# Mutating an antibody Fv against a phage tail fibre protein

The target is a phage tail fibre protein N-terminal domain-containing protein from Bacillota, or possibly one domain of it: MNENSVITKTRRRKLCMAASDPEKPLAVITHVAFGNGGVNGSGEPLVPLETQTALNSELARYEVESVTYPAETTARYAVTIPKDALVGEEISEAALVDSDGDVVAIKTMYPKKKDEDVSFTFEFDDEF

The starting antibody Fv is: VH: QITLKESGPTLVKPTQTLTLTCTVSGFSLTSYLIHWIRQPPGKALEWLGVILPNDNTEYNAAFMSRLTITKDNSKNQVVLTMNNMDPVDTATYYCARINKDSSSLDYWGQGTLVTVSS VL: DIQMTQSPSSLSASVGDRVTITCKASQDITNYLAWYQQKPGKAPKLLIYDASNRATGVPDRFSGSGYGTDFTFTISSLQPEDIATYFCQQSFSLRLTFGQGTKLEIK

Here is the predicted structure of the unmutated complex.
């Protein structure tokens, strides 16, 4: 996990409970959320805070289409932003969202503009 | 020496298009963002938009339908174009550079007063 | 967009007084806050960046503090040349926003 990404405190708490309490299983990741609030006034990616419970400026969420495992402790979540969605938006942040609706991982990036004539497949690597 | 200077007409009639040029010196437009800000007489500063080194732009939602920011890196110029001017658009217009480290507007142009009047 | 609420709108004080101006953000902006001084007919001049750091050449009587949503700008001992309007500005976002300003006058 580099300085432009974080596992949230909410997730750390849920992992702790899931490991120790059989009545509190870990919620699965169901969505990737996207936003345009991931860069500061100079256009540089913000360092996400582990205390965040939301993206800075959420635009949309999409259901995870597939999960693959490119490494032993890495899950890769794939979503597709449809051709007609987020057109002209500058995407600079993304989050993993679990089945309880909790934000569990956040990353920021240099803005990428969504073109009107392309669907966009986004992969979020969740590294442990 | 880092400088920015706004130039263009100081009087515009309602419905006309305003074109302002910010000429910069002492730094490269391939490396720095330029923000446009205006200030109506006696009122608060109002952010208009920004152009990034890669030519991407972001605009204040209130103006985005009639505002365009472009640049020419070889001429050290950033150009603001605002269509359909109205007397409420009377203001001093500034271009300013953002500091990459502090994310603050460390260098401002002197500003140019644009009056919109019939 | 992130709203910046600045208070007071105007302030009258005597030379030597301690002056305090506050700025509140509508969301957590960490320390991405700057303070500017603007004299009549001039462009704003940067005084404080990252909430608490003085810009080069800014006198020690100017200071800033805060983190998150609540920020304070202080002039420890007001001087005659400090008559100006003061603004806060957030740079947490590309979409910059400014406080409405505080006009500072000498009694």
């Amino acid at each position: 996990m580099n300085e432009n990404s974080v596992i949230t405190k909410t997730r750390r708490r849920k992992l702790c409970m899931a490991a120790s309490d059989p009545e509190k299983p870990l919620a699965v990741i169901t969505h990737v959320a996207f936003g345009n609030g991931g860069v500061n006034g100079s256009g540089e990616p913000l360092v996400p805070l582990e205390t965040q419970t939301a993206l800075n400026s959420e635009l949309a969420r999409y259901e995870v289409e597939s999960v693959t495992y490119p490494a032993e402790t890495t899950a890769r979540y794939a979503v597709t932003i449809p051709k007609d969605a987020l057109v002209g938006e500058e995407i600079s942040e993304a989050a993993l969202v679990d089945s309880d609706g909790d934000v569990v991982a956040i990353k920021t990036m240099y803005p990428k503009k969504k073109d009107e004539d392309v669907s966009f497949t986004f992969e979020f690597d969740d590294e442990f | 020496q880092i400088t920015l200077k706004e130039s263009g007409p100081t009087l515009v009639k309602p419905t006309q298009t305003l074109t302002l040029t910010c000429t910069v010196s002492g730094f490269s437009l391939t490396s720095y963002l330029i923000h446009w800000i205006r200030q109506p007489p006696g009122k608060a500063l109002e952010w208009l938009g920004v152009i990034l080194p890669n030519d991407n732009t972001e605009y204040n939602a209130a103006f985005m339908s009639r505002l365009t920011i472009t640049k020419d890196n070889s001429k050290n110029q950033v150009v603001l174009t605002m269509n359909n001017m109205d007397p409420v658009d009377t203001a001093t217009y500034y271009c300013a550079r953002i500091n990459k480290d502090s994310s603050s507007l460390d260098y401002w142009g002197q500003g140019t007063l644009v009056t919109v009047s019939s | 967009d992130i709203q910046m609420t600045q208070s007071p709108s105007s302030l009258s004080a005597s030379v030597g007084d301690r002056v305090t101006i506050t700025c509140k953000a509508s969301q957590d902006i960490t320390n991405y806050l700057a303070w500017y001084q603007q004299k009549p007919g001039k462009a704003p001049k940067l005084l404080i960046y990252d909430a608490s750091n003085r810009a080069t050449g800014v006198p020690d009587r100017f200071s800033g503090s805060g983190y998150g949503t609540d920020f304070t700008f202080t002039i420890s001992s007001l001087q005659p040349e400090d008559i100006a309007t003061y603004f806060c500005q957030q740079s947490f976002s590309l979409r910059l926003t400014f406080g409405q300003g505080t006009k500072l006058e000498i009694k």

H: and L: mark heavy- and light-chain residues, and target residues carry no prefix. Numbering is sequential along each chain.

The site consists mostly of target loops. Initially, H:H35 and L:S91 hydrogen-bond to the backbone of G41, while H:L33, H:I98 and L:L94 gather around V39–S42. L:Y32 and L:F92 lie against L46, and H:N56 bonds to E90 on a strand.

All structures and outcomes here are computed predictions, with nothing measured in a lab. Each trial is compared with the parent sequence, the best design so far.

## Trial 1: H:L33→H, H:H35→N, H:I98→T

What happens with this more polar set beside G41 and S42?

Result: The variant is a far poorer predicted binder. In the parent, H:L33 touches S42, H:H35 bonds to G41, and H:I98 rests against both. The variant cannot be placed reliably, so its contacts are unknown, and no single mutation can be blamed.

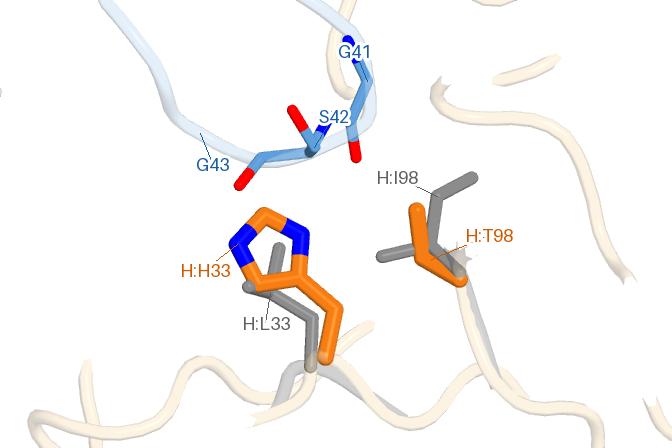
H:L33→H and H:I98→T overlaid on the parent's pose near G41, S42 and G43, with old side chains gray, new ones orange and target residues blue. Only one of the repeated predictions is pictured each time, with dashes for its possible hydrogen bonds; only those that persist from model to model count as bonds in the text.

## Trial 2: L:T30→R

What does a long, charged side chain do in CDR-L1?

Result: It gives a better predicted binder, which becomes the parent sequence. Threonine only grazes L49, whereas arginine lies against it and hydrogen-bonds to the V47 backbone. Its hydrocarbon stem and hydrogen-donating tip probably suit this pairing of a nonpolar side chain and accessible backbone.

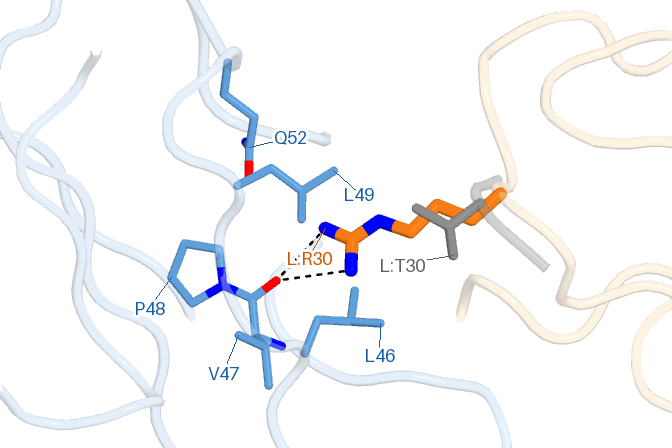
L:T30→R beside target V47, P48 and L49.

## Trial 3: L:S93→D

Does a negative charge matter here in CDR-L3?

Result: Predicted binding is essentially unchanged, and serine stays. Both residues only skim V39, N40 and G41, suggesting that neither side chain contributes much.

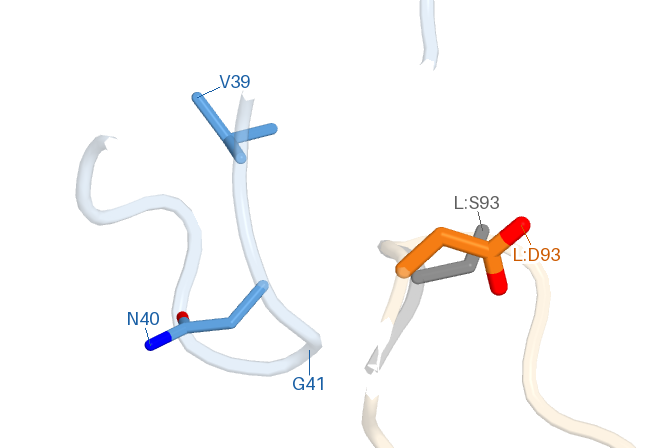
L:S93→D beside target V39, N40 and G41.

## Trial 4: H:S103→F

How does an aromatic ring fare here in CDR-H3?

Result: This Fv is a poorer predicted binder. Phenylalanine presses against N40 and S42, but serine's hydrogen bond to S42 disappears, as does one from the H:K100 backbone. A bulky nonpolar ring seems ill suited to these polar neighbours.

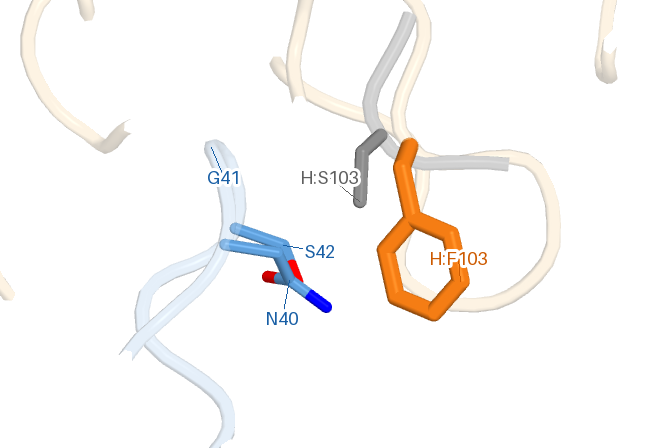
H:S103→F near target N40, G41 and S42.

## Trial 5: L:F92→N

What if a small amide replaces this CDR-L3 ring?

Result: A poorer predicted binder emerges. Phenylalanine touches L46 and N56, while asparagine reaches only L46. Contacts appear elsewhere (L:D28 with L49, L:R30 with L46, and a hydrogen bond from L:Y32 to N40), but apparently cannot replace the ring's broad surface.

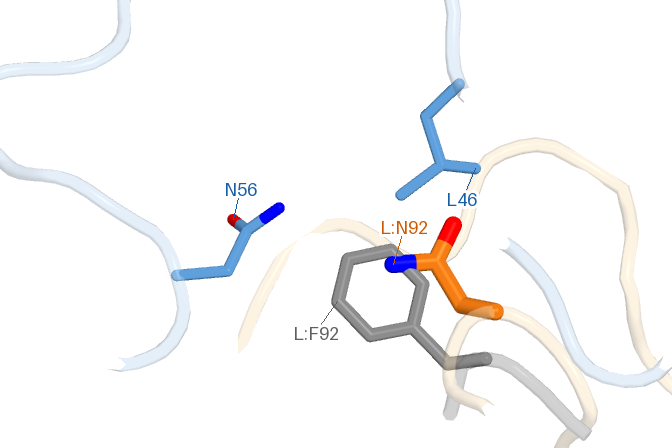
L:F92→N with target L46 and N56.

## Trial 6: H:I98→N, L:Y32→N, L:F92→T

How do small polar residues serve at these positions?

Result: Together they make a much poorer predicted binder. In the parent, H:I98 covers G41 and S42, L:Y32 meets N40 and L46, and L:F92 spans L46 and N56. No dependable pose remains, plausibly because so much packing surface goes at once.

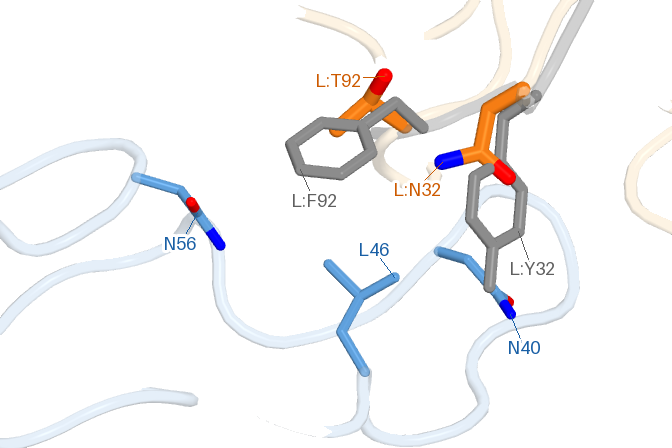
L:F92→T and L:Y32→N overlaid on the parent's pose near target N40, L46 and N56.

## Trial 7: H:E58→K, H:I98→S, L:S93→Y

What follows from combining a charge reversal, a smaller residue and a new ring?

Result: The combination is a far poorer predicted binder, with no trustworthy placement. The parent's H:E58 only brushes E90, and L:S93 skims V39–G41. Losing the closer fit of H:I98 against G41 and S42 may matter, but this trial cannot separate the mutations.

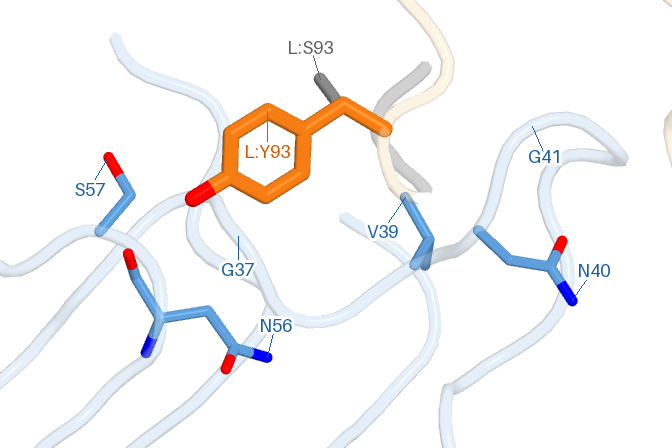
L:S93→Y near target V39, N40, G41 and N56.

## Trial 8: L:A55→Y

Does extra bulk in CDR-L2 make a difference?

Result: The variant is a comparable predicted binder, so alanine stays. Neither residue makes lasting contact with the target.

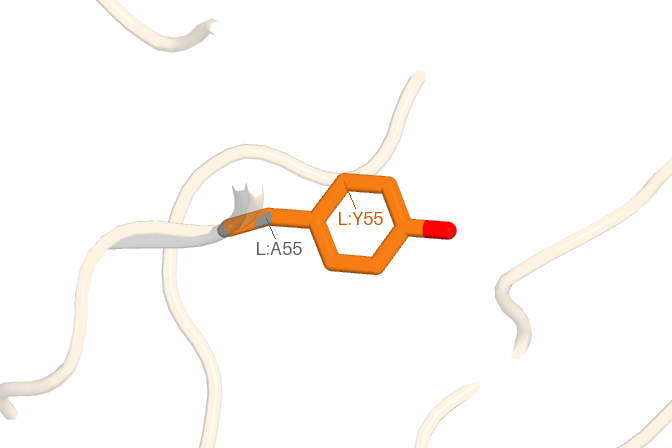
L:A55→Y, with no target residue near enough to draw.

## Trial 9: L:R30→Y

How does tyrosine compare with arginine?

Result: It yields a far poorer predicted binder. Arginine bonds to the V47 backbone and lies along L49, while the variant's pose is uncertain. A rigid ring may be unable to do both jobs.

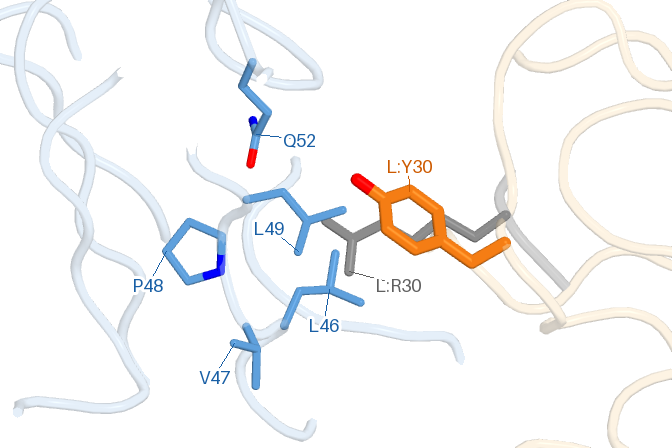
L:R30→Y beside target V47, P48 and L49.

## Trial 10: H:L33→G, H:E58→S, L:A55→F

What comes of trimming heavy-chain residues while enlarging a light-chain one?

Result: This is a better predicted binder, and all three mutations enter the parent sequence. None of the new residues steadily touches the target, so H:L33's contact with S42 and H:E58's faint one with E90 are gone. H:L52 now meets G43, while H:S103 and the H:K100 backbone lose their hydrogen bonds to S42. Removing bulk may let the target loop settle differently, but no mutation can be credited alone.

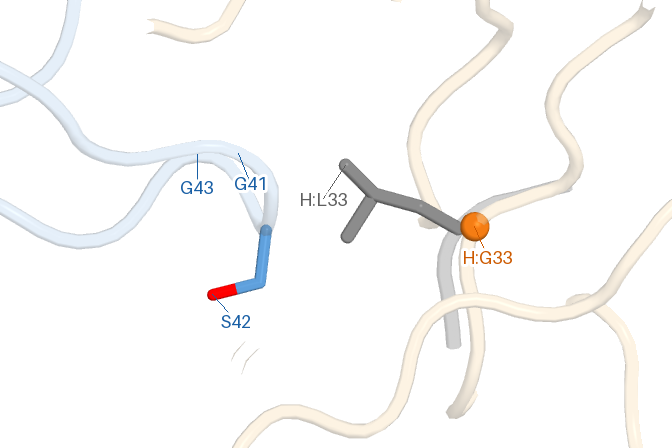
H:L33→G near target G41, S42 and G43.

## Trial 11: H:S103→N

What if this position grows but stays polar?

Result: The Fv becomes a much poorer predicted binder. In the current parent, serine hydrogen-bonds to N40; with asparagine, no convincing complex is modelled. Taken with trial 4, this suggests a spot suited to a small hydroxyl side chain.

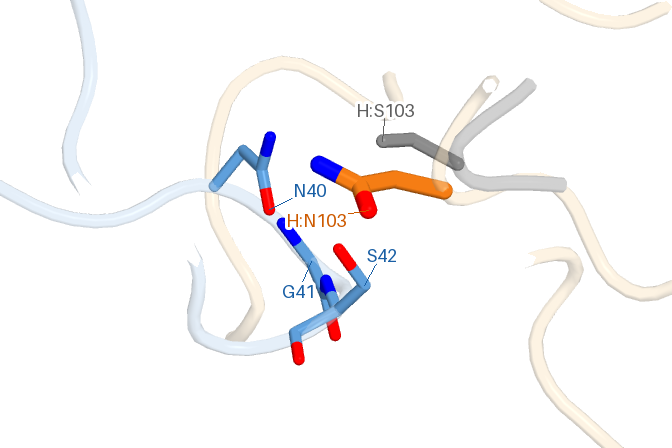
H:S103→N overlaid on the parent's pose near target N40, G41 and S42.

## Trial 12: H:S102→T

Does an added methyl group in CDR-H3 matter?

Result: Threonine makes a better predicted binder and is carried forward. Neither residue consistently touches the target, so contacts do not explain the gain.

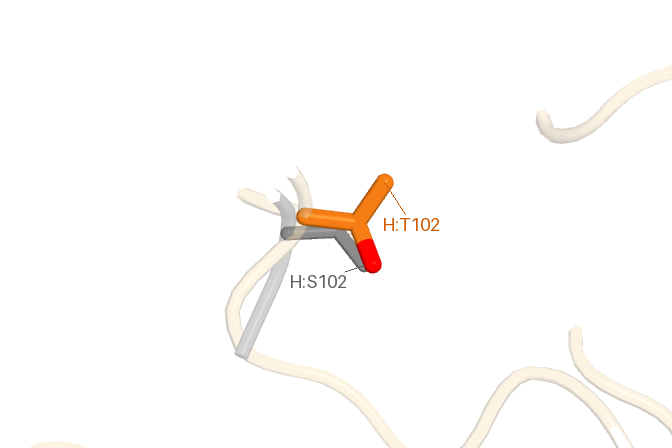
H:S102→T, with no target residue near enough to draw.

## Trial 13: L:R30→F

What does a purely nonpolar ring do beside L49?

Result: The outcome is a far poorer predicted binder, without a reliable pose. Phenylalanine might suit L49, but its side chain cannot supply arginine's hydrogen bond to V47, a likely reason for the drop.

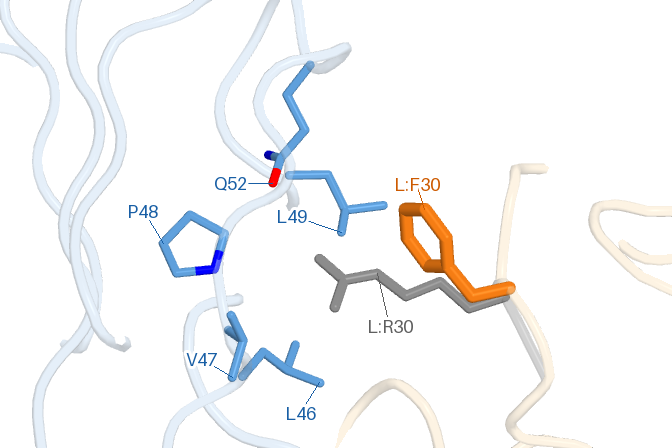
L:R30→F overlaid on the parent's pose near target V47, P48 and L49.

## Trial 14: L:R30→T

How does the original threonine behave in the current parent?

Result: The reversion is a far poorer predicted binder. Threonine still sits against L49, but the bond to V47 is lost. Contact with L49 alone therefore appears insufficient.

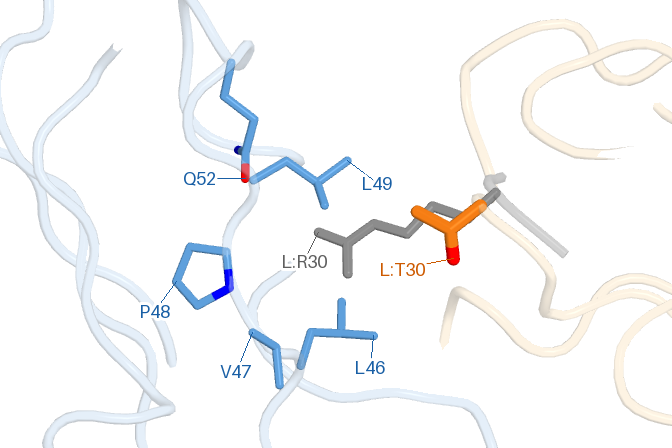
L:R30→T beside target V47, P48 and L49.

## Trial 15: H:I98→T

What does this mutation do on its own?

Result: It produces a poorer predicted binder. Threonine keeps isoleucine's contact with S42 but loses G41, and the backbone hydrogen bond between L:S93 and G41 also goes. H:N56 gains a bond to the P111 backbone. The larger, nonpolar isoleucine probably helps hold G41 against CDR-L3.

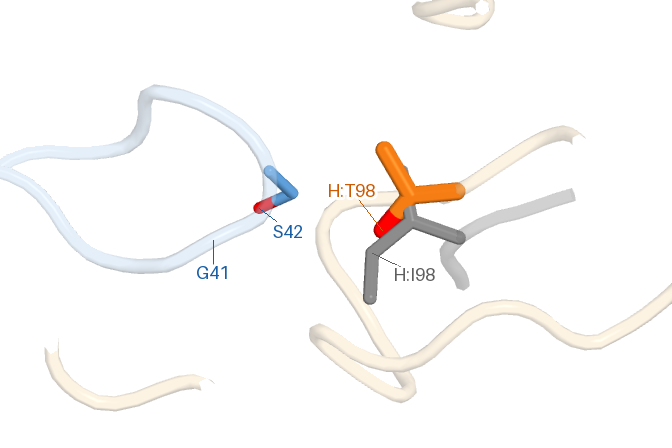
H:I98→T with target G41 and S42.

## Trial 16: L:F92→Y

What happens when this ring gains a hydroxyl?

Result: Tyrosine makes a far poorer predicted binder. It keeps the contacts with L46 and N56 and even adds a hydrogen bond to N56, so the contacts leave the loss unexplained. Stripping water from the hydroxyl may cost more than the bond returns.

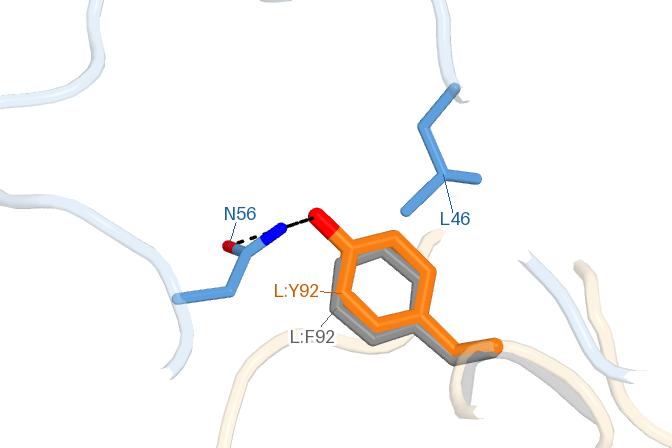
L:F92→Y with target L46 and N56.

## The design with H:L33→G, H:E58→S, H:S102→T, L:T30→R and L:A55→F

The overall best comes from trial 12 and is a far better predicted binder than the start, with a confidently modelled interface: VH: QITLKESGPTLVKPTQTLTLTCTVSGFSLTSYGIHWIRQPPGKALEWLGVILPNDNTSYNAAFMSRLTITKDNSKNQVVLTMNNMDPVDTATYYCARINKDTSSLDYWGQGTLVTVSS VL: DIQMTQSPSSLSASVGDRVTITCKASQDIRNYLAWYQQKPGKAPKLLIYDASNRFTGVPDRFSGSGYGTDFTFTISSLQPEDIATYFCQQSFSLRLTFGQGTKLEIK

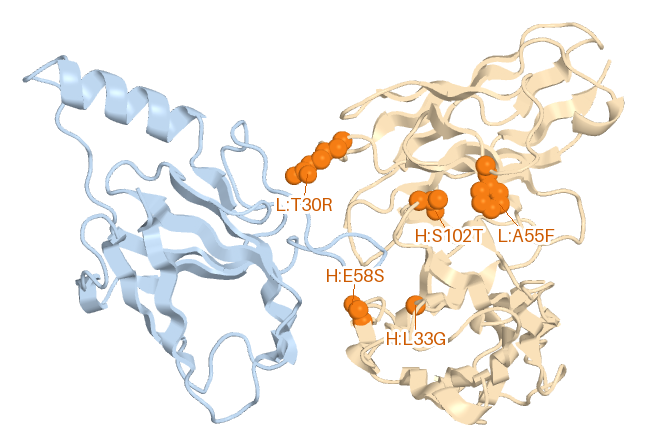
The whole final complex, with the target pale blue, the binder pale orange and side chains that differ from the start as orange spheres.

## What this target wants

The predictions favor a close grip around G41. H:H35 and the backbones of L:S91 and L:S93 hydrogen-bond to its backbone, while nonpolar H:I98, L:L94 and H:L52 enclose the V39–G43 stretch. H:K100 rests against E44.

Further along, they favor arginine at L:30, reaching both V47 and L49, and phenylalanine at L:92, against L46 and N56. Aromatic L:Y32 covers N40 and L46, though it is never mutated alone. Small serine is preferred at H:103 and threonine at H:102, while H:G33, H:S58 and L:F55 are supported only as a set.

The predictions disfavor rings or threonine at L:30, larger residues at H:103, smaller polar ones at H:98, and added polarity at L:92, even when it brings a new hydrogen bond.